The target was a Gnk2-homologous domain of cysteine-rich receptor-like protein kinase 8 from Arabidopsis thaliana. Its binding site comprised several strands and adjoining loops, mixing aromatic and aliphatic side chains with charges of both signs. The binder was a 117-residue nanobody, numbered sequentially rather than by an antibody convention.

Target sequence: FYLNHDCPNRTTYSSNSTYSTNLKTLLSSFASRNASYSTGFQNIRAGQTPDRVTGLFLCRGDLSPEVCSNCVAFSVNESLTRCPNQREAVFYYEECILRYSHKNF

Starting nanobody sequence: QVQLQESGGGLVQAGGSLRLSCKASGITLRFYDVTWYRQAPGKERELVALILSKGRAMTVDSVKGRFTISRDNVQNTVYLEMNNLKPEDTAVYYCNADRIGSDDNYWGQGTQVTVSS

Computed backbone of the complex, before any changes:
């Protein structure tokens, strides 16, 4: 259930950049992998400095892996449409949080 | 100069409790998302708990019901209250303060937590 998102325009990337490729790799990993939905948390990186993307998802601890995976997959799709060229974004849902940035966290 | 200082770590027996503090200077933590991470030897750093600047707190499933994250804006401090500690909780615990839309991303130096059986 969508609550809020934030993807500031302060830092952006070009659609055909290395950063863009790394972000898509990271987001695909969250949406298509069978890891971590049962634990409800994943914090990973894609790429190398200066084009590295750090991302995480965090699900509520009382959710089934199915509810967690549905929330994460939905938030990945929303980030691609709502935040197409921002280097950092956070999406807040009742069920999960999706966050990525060029900063290390 | 911005600093985050973790404290409250130490050696404790299994089943015991500790409260970690992440005290900030040079910034007002009220405006930051604060995350506790931990890193055990030979393992990757993992998120433990998060408290948003807007007040929402979440914990990972492995510590649900045992750890509580909270914020004291008067003391400019975020706490991690750890109860019913287990040997697998042994790690260096770090706090991170981040503010989206800025360059601000700060880390503390860590505090060691050791849980003996």
């Amino acid at each position: 259930f969508y609550l809020n998102h934030d993807c500031p325009n302060r830092t952006t990337y070009s659609s055909n950049s290395t950063y863009s490729t790394n972000l898509k790799t990271l987001l695909s990993s969250f949406a298509s992998r069978n890891a971590s939905y049962s634990t409800g948390f994943q914090n990973i990186r894609a790429g190398q400095t200066p084009d590295r993307v750090t991302g995480l998802f965090l699900c509520r601890g009382d959710l089934s892996p199915e509810v967690c995976s549905n929330c994460v997959a939905f938030s990945v799709n929303e980030s691609l449409t709502r935040c197409p060229n921002q280097r950092e974004a956070v999406f807040y849902y009742e069920e999960c949080i999706l966050r990525y940035s060029h900063k290390n966290f | 100069q911005v600093q985050l200082q973790e404290s409250g770590g130490g050696l404790v027996q299994a089943g015991g409790s500790l409260r970690l503090s992440c005290k900030a200077s040079g910034i007002t933590l009220r405006f930051y998302d604060v995350t506790w991470y931990r890193q055990a030897p030979g393992k990757e750093r993992e998120l433990v708990a998060l408290i948003l600047s807007k007040g929402r707190a979440m914990t990972v499933d492995s510590v649900k019901g045992r750890f509580t994250i909270s914020r004291d804006n008067v003391q400019n401090t975020v706490y991690l209250e750890m109860n019913n500690l287990k040997p697998e909780d042994t790690a260096v615990y770090y706090c991170n303060a981040d503010r989206i839309g800025s360059d601000d991303n700060y880390w503390g130096q860590g505090t060691q937590v050791t849980v003996s059986s």

All complex structures, and the effects on binding judged from their interfaces, were computed rather than measured. At each step, substitutions were made in the incumbent, the best design so far, and the result was compared with it. Substitutions always refer to the binder.

## Step 1: CDR1 and CDR3

With p.Asp33Gln, p.Arg99Asp and p.Ile100Glu, the design ranked far lower, and the starting sequence was retained. No reliable binding arrangement emerged. Binder Ile100 had rested against target Asp6, Pro8, Glu88, Ala89 and Val90, so glutamate may have been repelled by the two acids, although the three substitutions could not be separated.

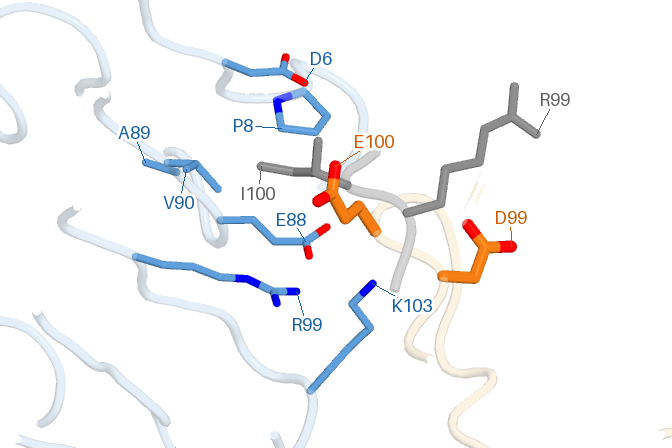
Close-up of p.Ile100Glu and p.Arg99Asp with target Asp6, Glu88 and Lys103, showing old side chains in gray, new ones in orange and target residues in blue. These views use one predicted model apiece and draw its polar contacts as dashes; only those that persist from model to model count as bonds in the text.

## Step 2: CDR2 and CDR3

The combination p.Leu50Pro, p.Arg56Lys and p.Asp98Asn was predicted to impair binding severely and was discarded. The complex could not be modelled with confidence. Asparagine removed the charge with which binder Asp98 had formed salt bridges to target Arg99 and Lys103, while proline may have distorted the binder's backbone.

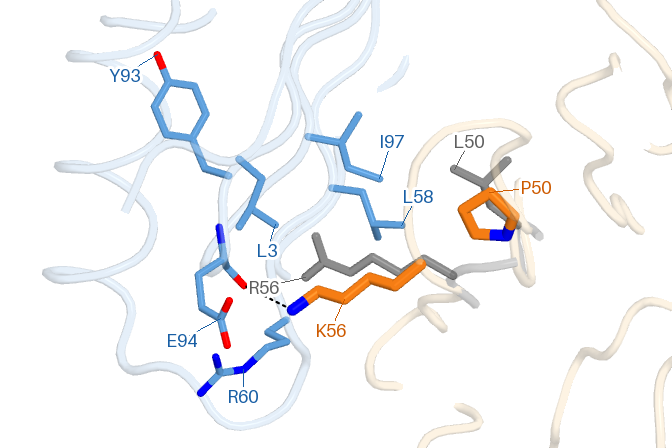
Close-up of p.Arg56Lys and p.Leu50Pro with target Leu58, Tyr93, Glu94 and Ile97.

## Step 3: Positions 33, 35 and 100

The modelled interface improved with p.Asp33His, p.Thr35Tyr and p.Ile100Leu, which were carried forward together. In CDR1, Asp33 and Thr35 had only grazed the target. His33 now hydrogen-bonded to target Asp6, and Tyr35 both packed against and hydrogen-bonded to target Arg99. Binder Leu100 kept the partners of isoleucine. The longer CDR1 side chains offered a plausible explanation, but no substitution was tested alone.

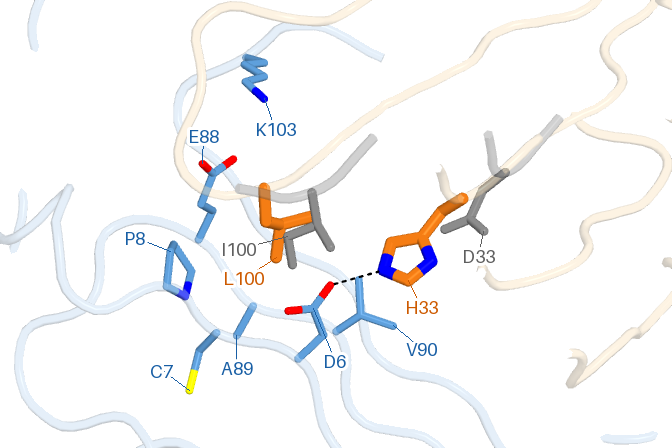
Close-up of p.Ile100Leu and p.Asp33His with target Asp6, Pro8, Glu88 and Val90.

## Step 4: Positions 59, 100 and 104

Introducing p.Thr59Ser, p.Leu100Phe and p.Asp104Glu produced a much lower-ranking design, which was not kept. Its placement on the target was uncertain. Binder Thr59 had made little contact and Asp104 had bonded to target Lys103 through its backbone, so the bulk of Phe100 was a possible, unproven cause.

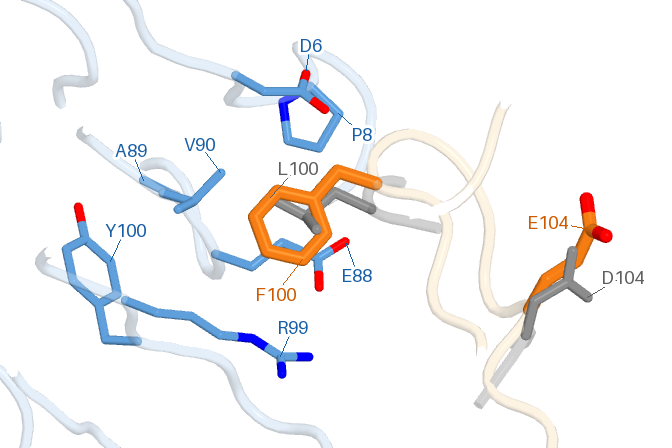
Close-up of p.Leu100Phe and p.Asp104Glu with target Asp6, Pro8, Glu88 and Arg99.

## Step 5: Positions 52 and 105

After p.Leu52Phe and p.Asn105Glu, the modelled interface deteriorated and the incumbent stood. In CDR2, Phe52 retained target Tyr92 but exchanged Val90 for Ile97. In CDR3, Asn105 had lain against target Lys103 and hydrogen-bonded to the backbone of Asn104, whereas glutamate scarcely reached either, despite carrying the opposite charge to lysine.

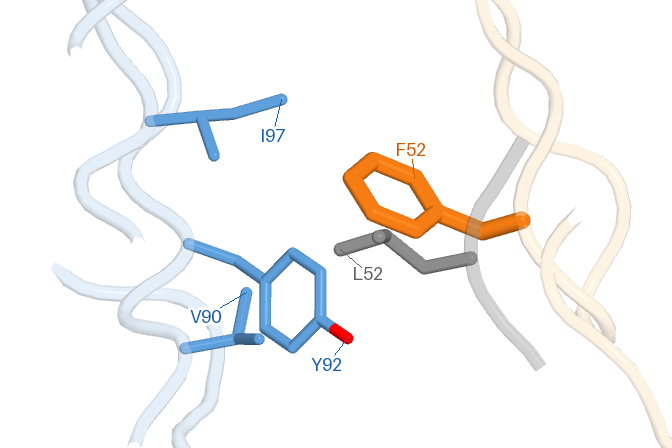
Close-up of p.Leu52Phe with target Val90, Tyr92 and Ile97.

## Step 6: Positions 59, 99 and 100

Together, p.Thr59Val, p.Arg99Ile and p.Leu100Tyr were predicted to impair binding greatly and were rejected. No credible complex was obtained. Binder Arg99 had bonded to target Lys103 through its backbone, and branched isoleucine may have reshaped that loop. Alternatively, an aromatic ring may again have fitted poorly at position 100.

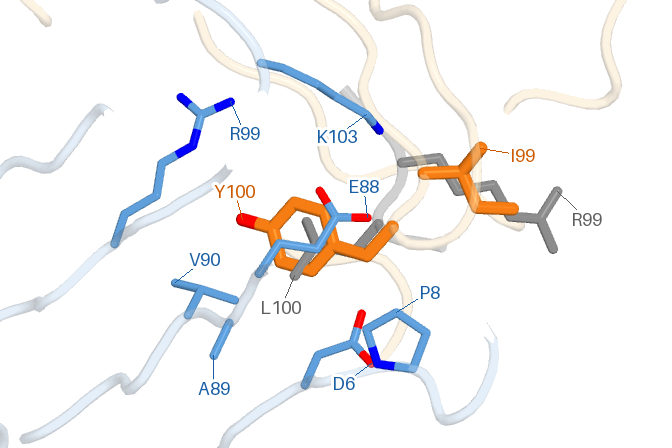
Close-up of p.Leu100Tyr and p.Arg99Ile with target Asp6, Pro8, Glu88 and Lys103.

## Step 7: All three CDRs

A design bearing p.Tyr35Thr, p.Arg56Tyr and p.Asn105Asp ranked far below the incumbent and was dropped. It lacked a dependable pose, leaving the new contacts unknown. The substitutions replaced the binder tyrosine that engaged target Arg99 and two side chains that hydrogen-bonded to the target's backbone.

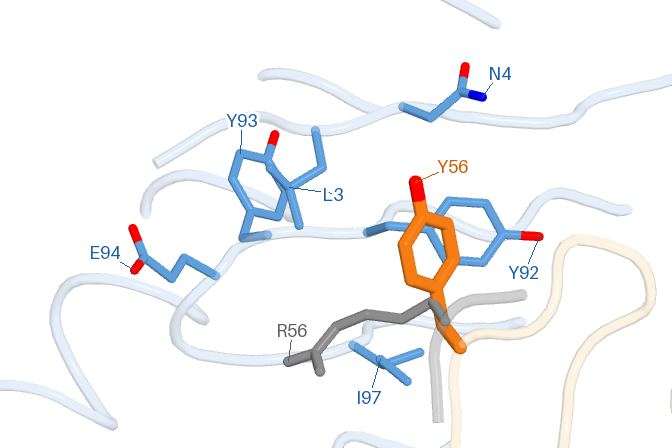
Close-up of p.Arg56Tyr with target Tyr92, Tyr93, Glu94 and Ile97.

## Step 8: Position 56

On its own, p.Arg56Tyr was predicted to improve binding, and it entered the incumbent. This CDR2 arginine had hydrogen-bonded to the backbone of target Tyr93 and Glu94. Tyrosine bonded to the backbone of Tyr93 and Cys96 and also packed against Tyr92, Tyr93 and Ile97, apparently outweighing some packing lost elsewhere. The setback in step 7 therefore probably arose from the other substitutions or their combination.

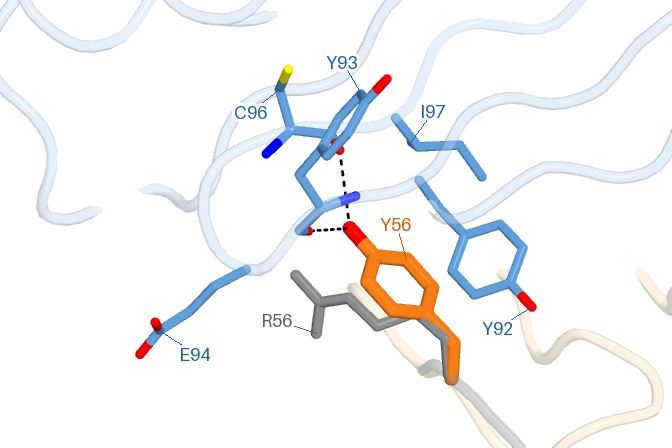
Close-up of p.Arg56Tyr with target Tyr92, Tyr93, Cys96 and Ile97.

## Step 9: Position 52

The single substitution p.Leu52Trp made the modelled interface deteriorate sharply, so leucine stayed. Tryptophan reached target Asn4, His5 and Asp6 but gave up Ile97, and binder Tyr56 lost both hydrogen bonds and its packing against target Tyr93. The large ring seemed to have gained contacts by displacing a valuable neighbor.

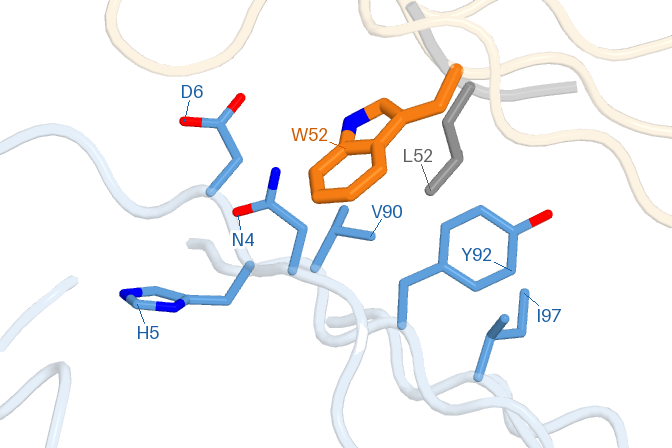
Close-up of p.Leu52Trp with target Asn4, His5, Asp6, Val90, Tyr92 and Ile97.

## Step 10: Position 100

With p.Leu100Glu alone, the design ranked lower and was set aside. Glutamate lost leucine's contacts with target Ala89 and Val90 and placed a negative charge near target Asp6, which no longer hydrogen-bonded to binder His33. Repulsion and reduced nonpolar packing probably both contributed, consistent with step 1.

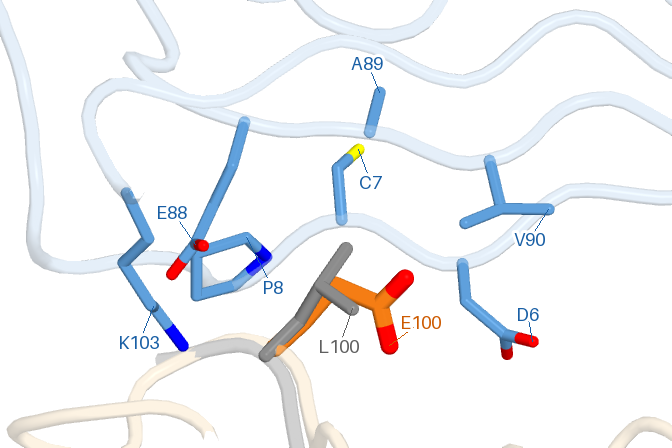
Close-up of p.Leu100Glu with target Asp6, Glu88, Ala89 and Val90.

## Step 11: Positions 52 and 58

Pairing p.Leu52Phe with p.Met58Leu was predicted to impair binding substantially, and neither was adopted. Phe52 kept leucine's partners, but position 58 of CDR2 withdrew from target Cys59, Arg60 and Cys96, touching only target Leu58. Binder Tyr56 also lost contacts. Methionine's flexible, unbranched chain may have supplied necessary reach, although phenylalanine could have shared the blame.

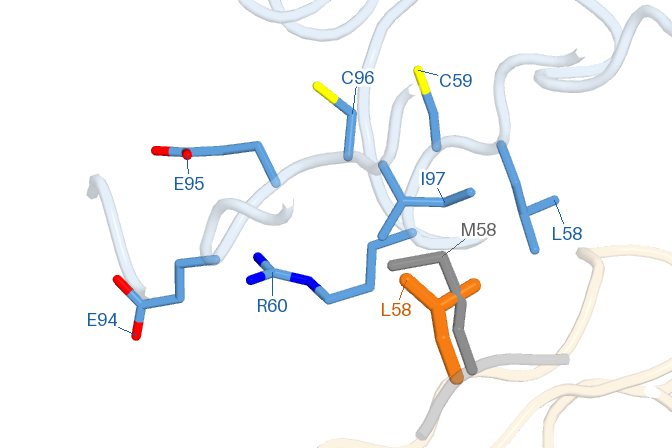
Close-up of p.Met58Leu with target Leu58, Cys59, Arg60 and Cys96.

## Step 12: Positions 99 and 100

The adjacent substitutions p.Arg99Tyr and p.Leu100Phe lowered the ranking markedly, leaving the incumbent in place. Both residues kept their predecessors' partners, and a hydrogen bond to target Lys103 was gained at binder Ser102 while another was lost at Asp104. The contacts did not explain so large a decline.

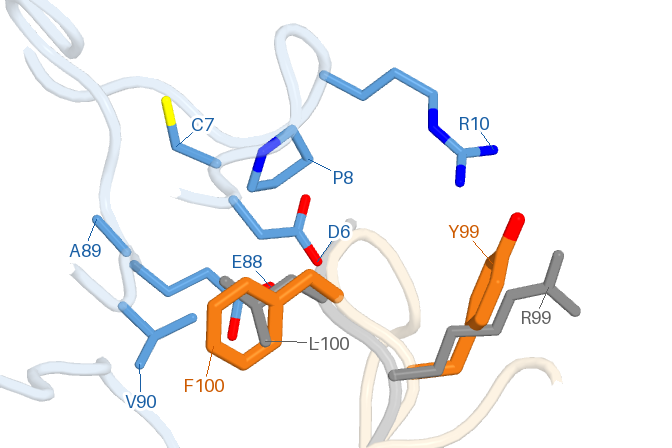
Close-up of p.Leu100Phe and p.Arg99Tyr with target Asp6, Pro8, Arg10 and Glu88.

## Step 13: Positions 102 and 105

The design carrying p.Ser102Asn and p.Asn105Ile ranked higher and became the incumbent. Binder Asn102 preserved the backbone bond to target Lys103. Ile105 still lay against that lysine but lost the bond to target Asn104, and binder Asp104 lost its bond to the lysine. Isoleucine may have suited lysine's hydrocarbon stem, but the contacts showed no clear gain and neither substitution was isolated.

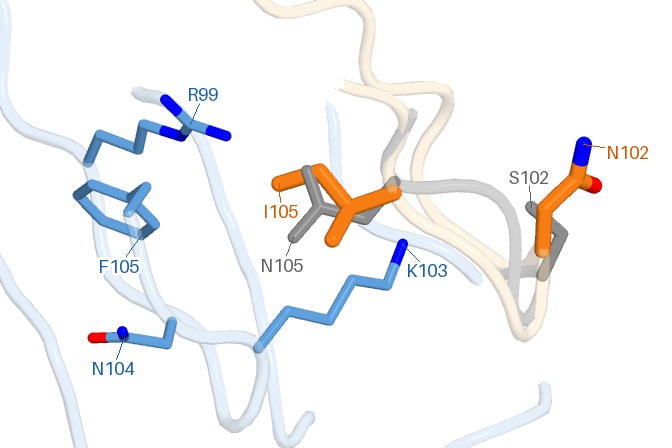
Close-up of p.Asn105Ile and p.Ser102Asn with target Lys103, Asn104 and Phe105.

## Step 14: Three CDR3 positions

The modelled interface deteriorated greatly with p.Leu100Lys, p.Asn102Asp and p.Ile105Gln, and all were discarded. Binder Lys100 formed a salt bridge with target Glu88 but lost Val90 and approached the like-charged target Arg99. Binder Asp102 kept its backbone bond, and Gln105 restored one to target Asn104. These added polar contacts apparently failed to offset the costs.

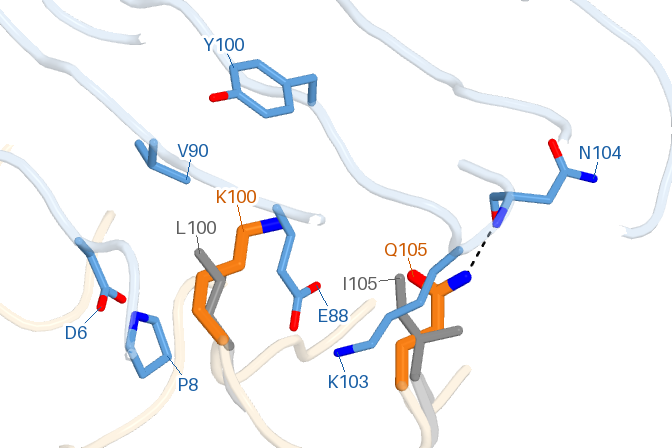
Close-up of p.Leu100Lys and p.Ile105Gln with target Glu88, Val90, Lys103 and Asn104.

## Step 15: Position 56

By itself, p.Tyr56Ile was predicted to impair binding, and tyrosine was retained. Isoleucine touched only target Tyr92, forfeiting packing against Tyr93 and Ile97 and both hydrogen bonds. Hydrophobicity alone thus seemed insufficient without tyrosine's reach and hydroxyl group.

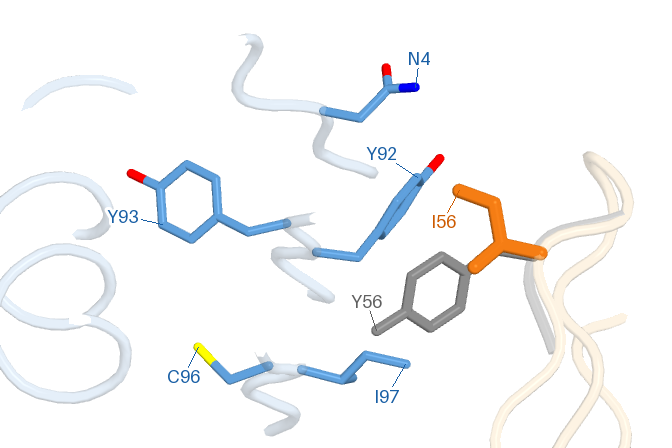
Close-up of p.Tyr56Ile with target Tyr92, Tyr93, Cys96 and Ile97.

## Step 16: Positions 56 and 100

Restoring two starting residues through p.Tyr56Arg and p.Leu100Ile gave a far lower rank, and the incumbent remained. Arginine regained its bonds to the backbone of target Tyr93 and Glu94 but lacked tyrosine's packing, while isoleucine traded target Ala89 for Cys7. Step 8 implicated arginine, and the share due to isoleucine was unresolved.

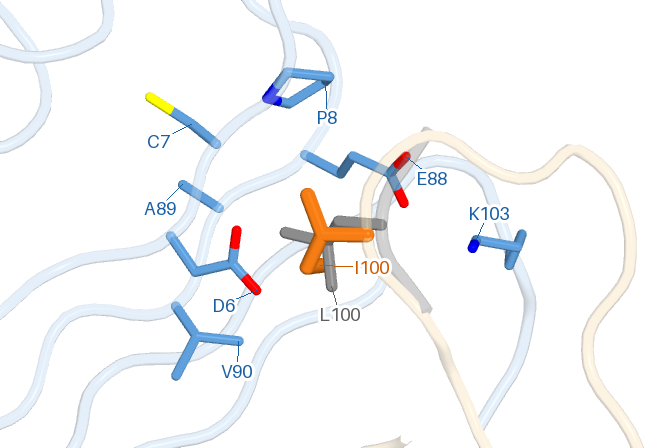
Close-up of p.Leu100Ile with target Cys7, Pro8, Ala89 and Val90.

## The resulting design

The best design came from step 13 and carried p.Asp33His, p.Thr35Tyr, p.Arg56Tyr, p.Ile100Leu, p.Ser102Asn and p.Asn105Ile. It ranked far above the starting nanobody, and its interface was predicted with confidence.

Final nanobody sequence: QVQLQESGGGLVQAGGSLRLSCKASGITLRFYHVYWYRQAPGKERELVALILSKGYAMTVDSVKGRFTISRDNVQNTVYLEMNNLKPEDTAVYYCNADRLGNDDIYWGQGTQVTVSS

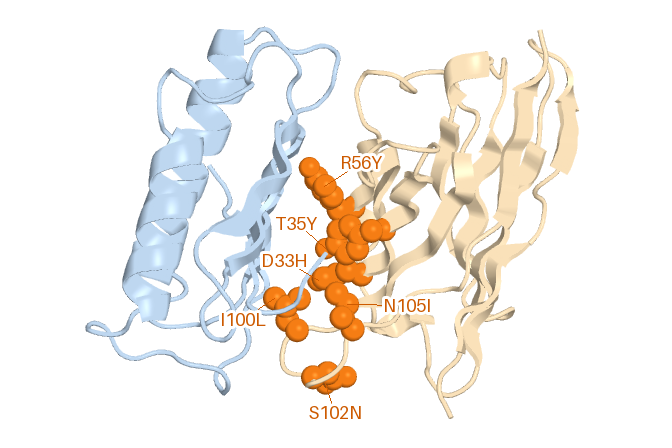
The whole final complex, with the target in pale blue, the binder in pale orange and side chains differing from the start as orange spheres.

The predictions most clearly favored tyrosine at binder position 56, combining packing on target Tyr92, Tyr93 and Ile97 with hydrogen bonds to the backbone. Beside it, they favored a moderately sized leucine at 52 and, less certainly, a flexible methionine at 58. Position 100 appeared to need an uncharged aliphatic residue against target Pro8, Ala89 and Val90, despite the surrounding acids.

Support for binder His33 facing target Asp6, Tyr35 facing target Arg99, and Asn102 and Ile105 beside target Lys103 came only from grouped substitutions. The model also retained salt bridges from binder Asp98 to target Arg99 and Lys103, and framework packing from Leu47 and Trp107 onto target Phe41 and Phe105, respectively.

The predictions disfavored tryptophan at binder position 52, arginine or isoleucine at 56, and glutamate at 100. Phenylalanine at 52, lysine or aromatic rings at 100, and replacements for binder Arg99 also appeared best avoided, although these were tested only in combination.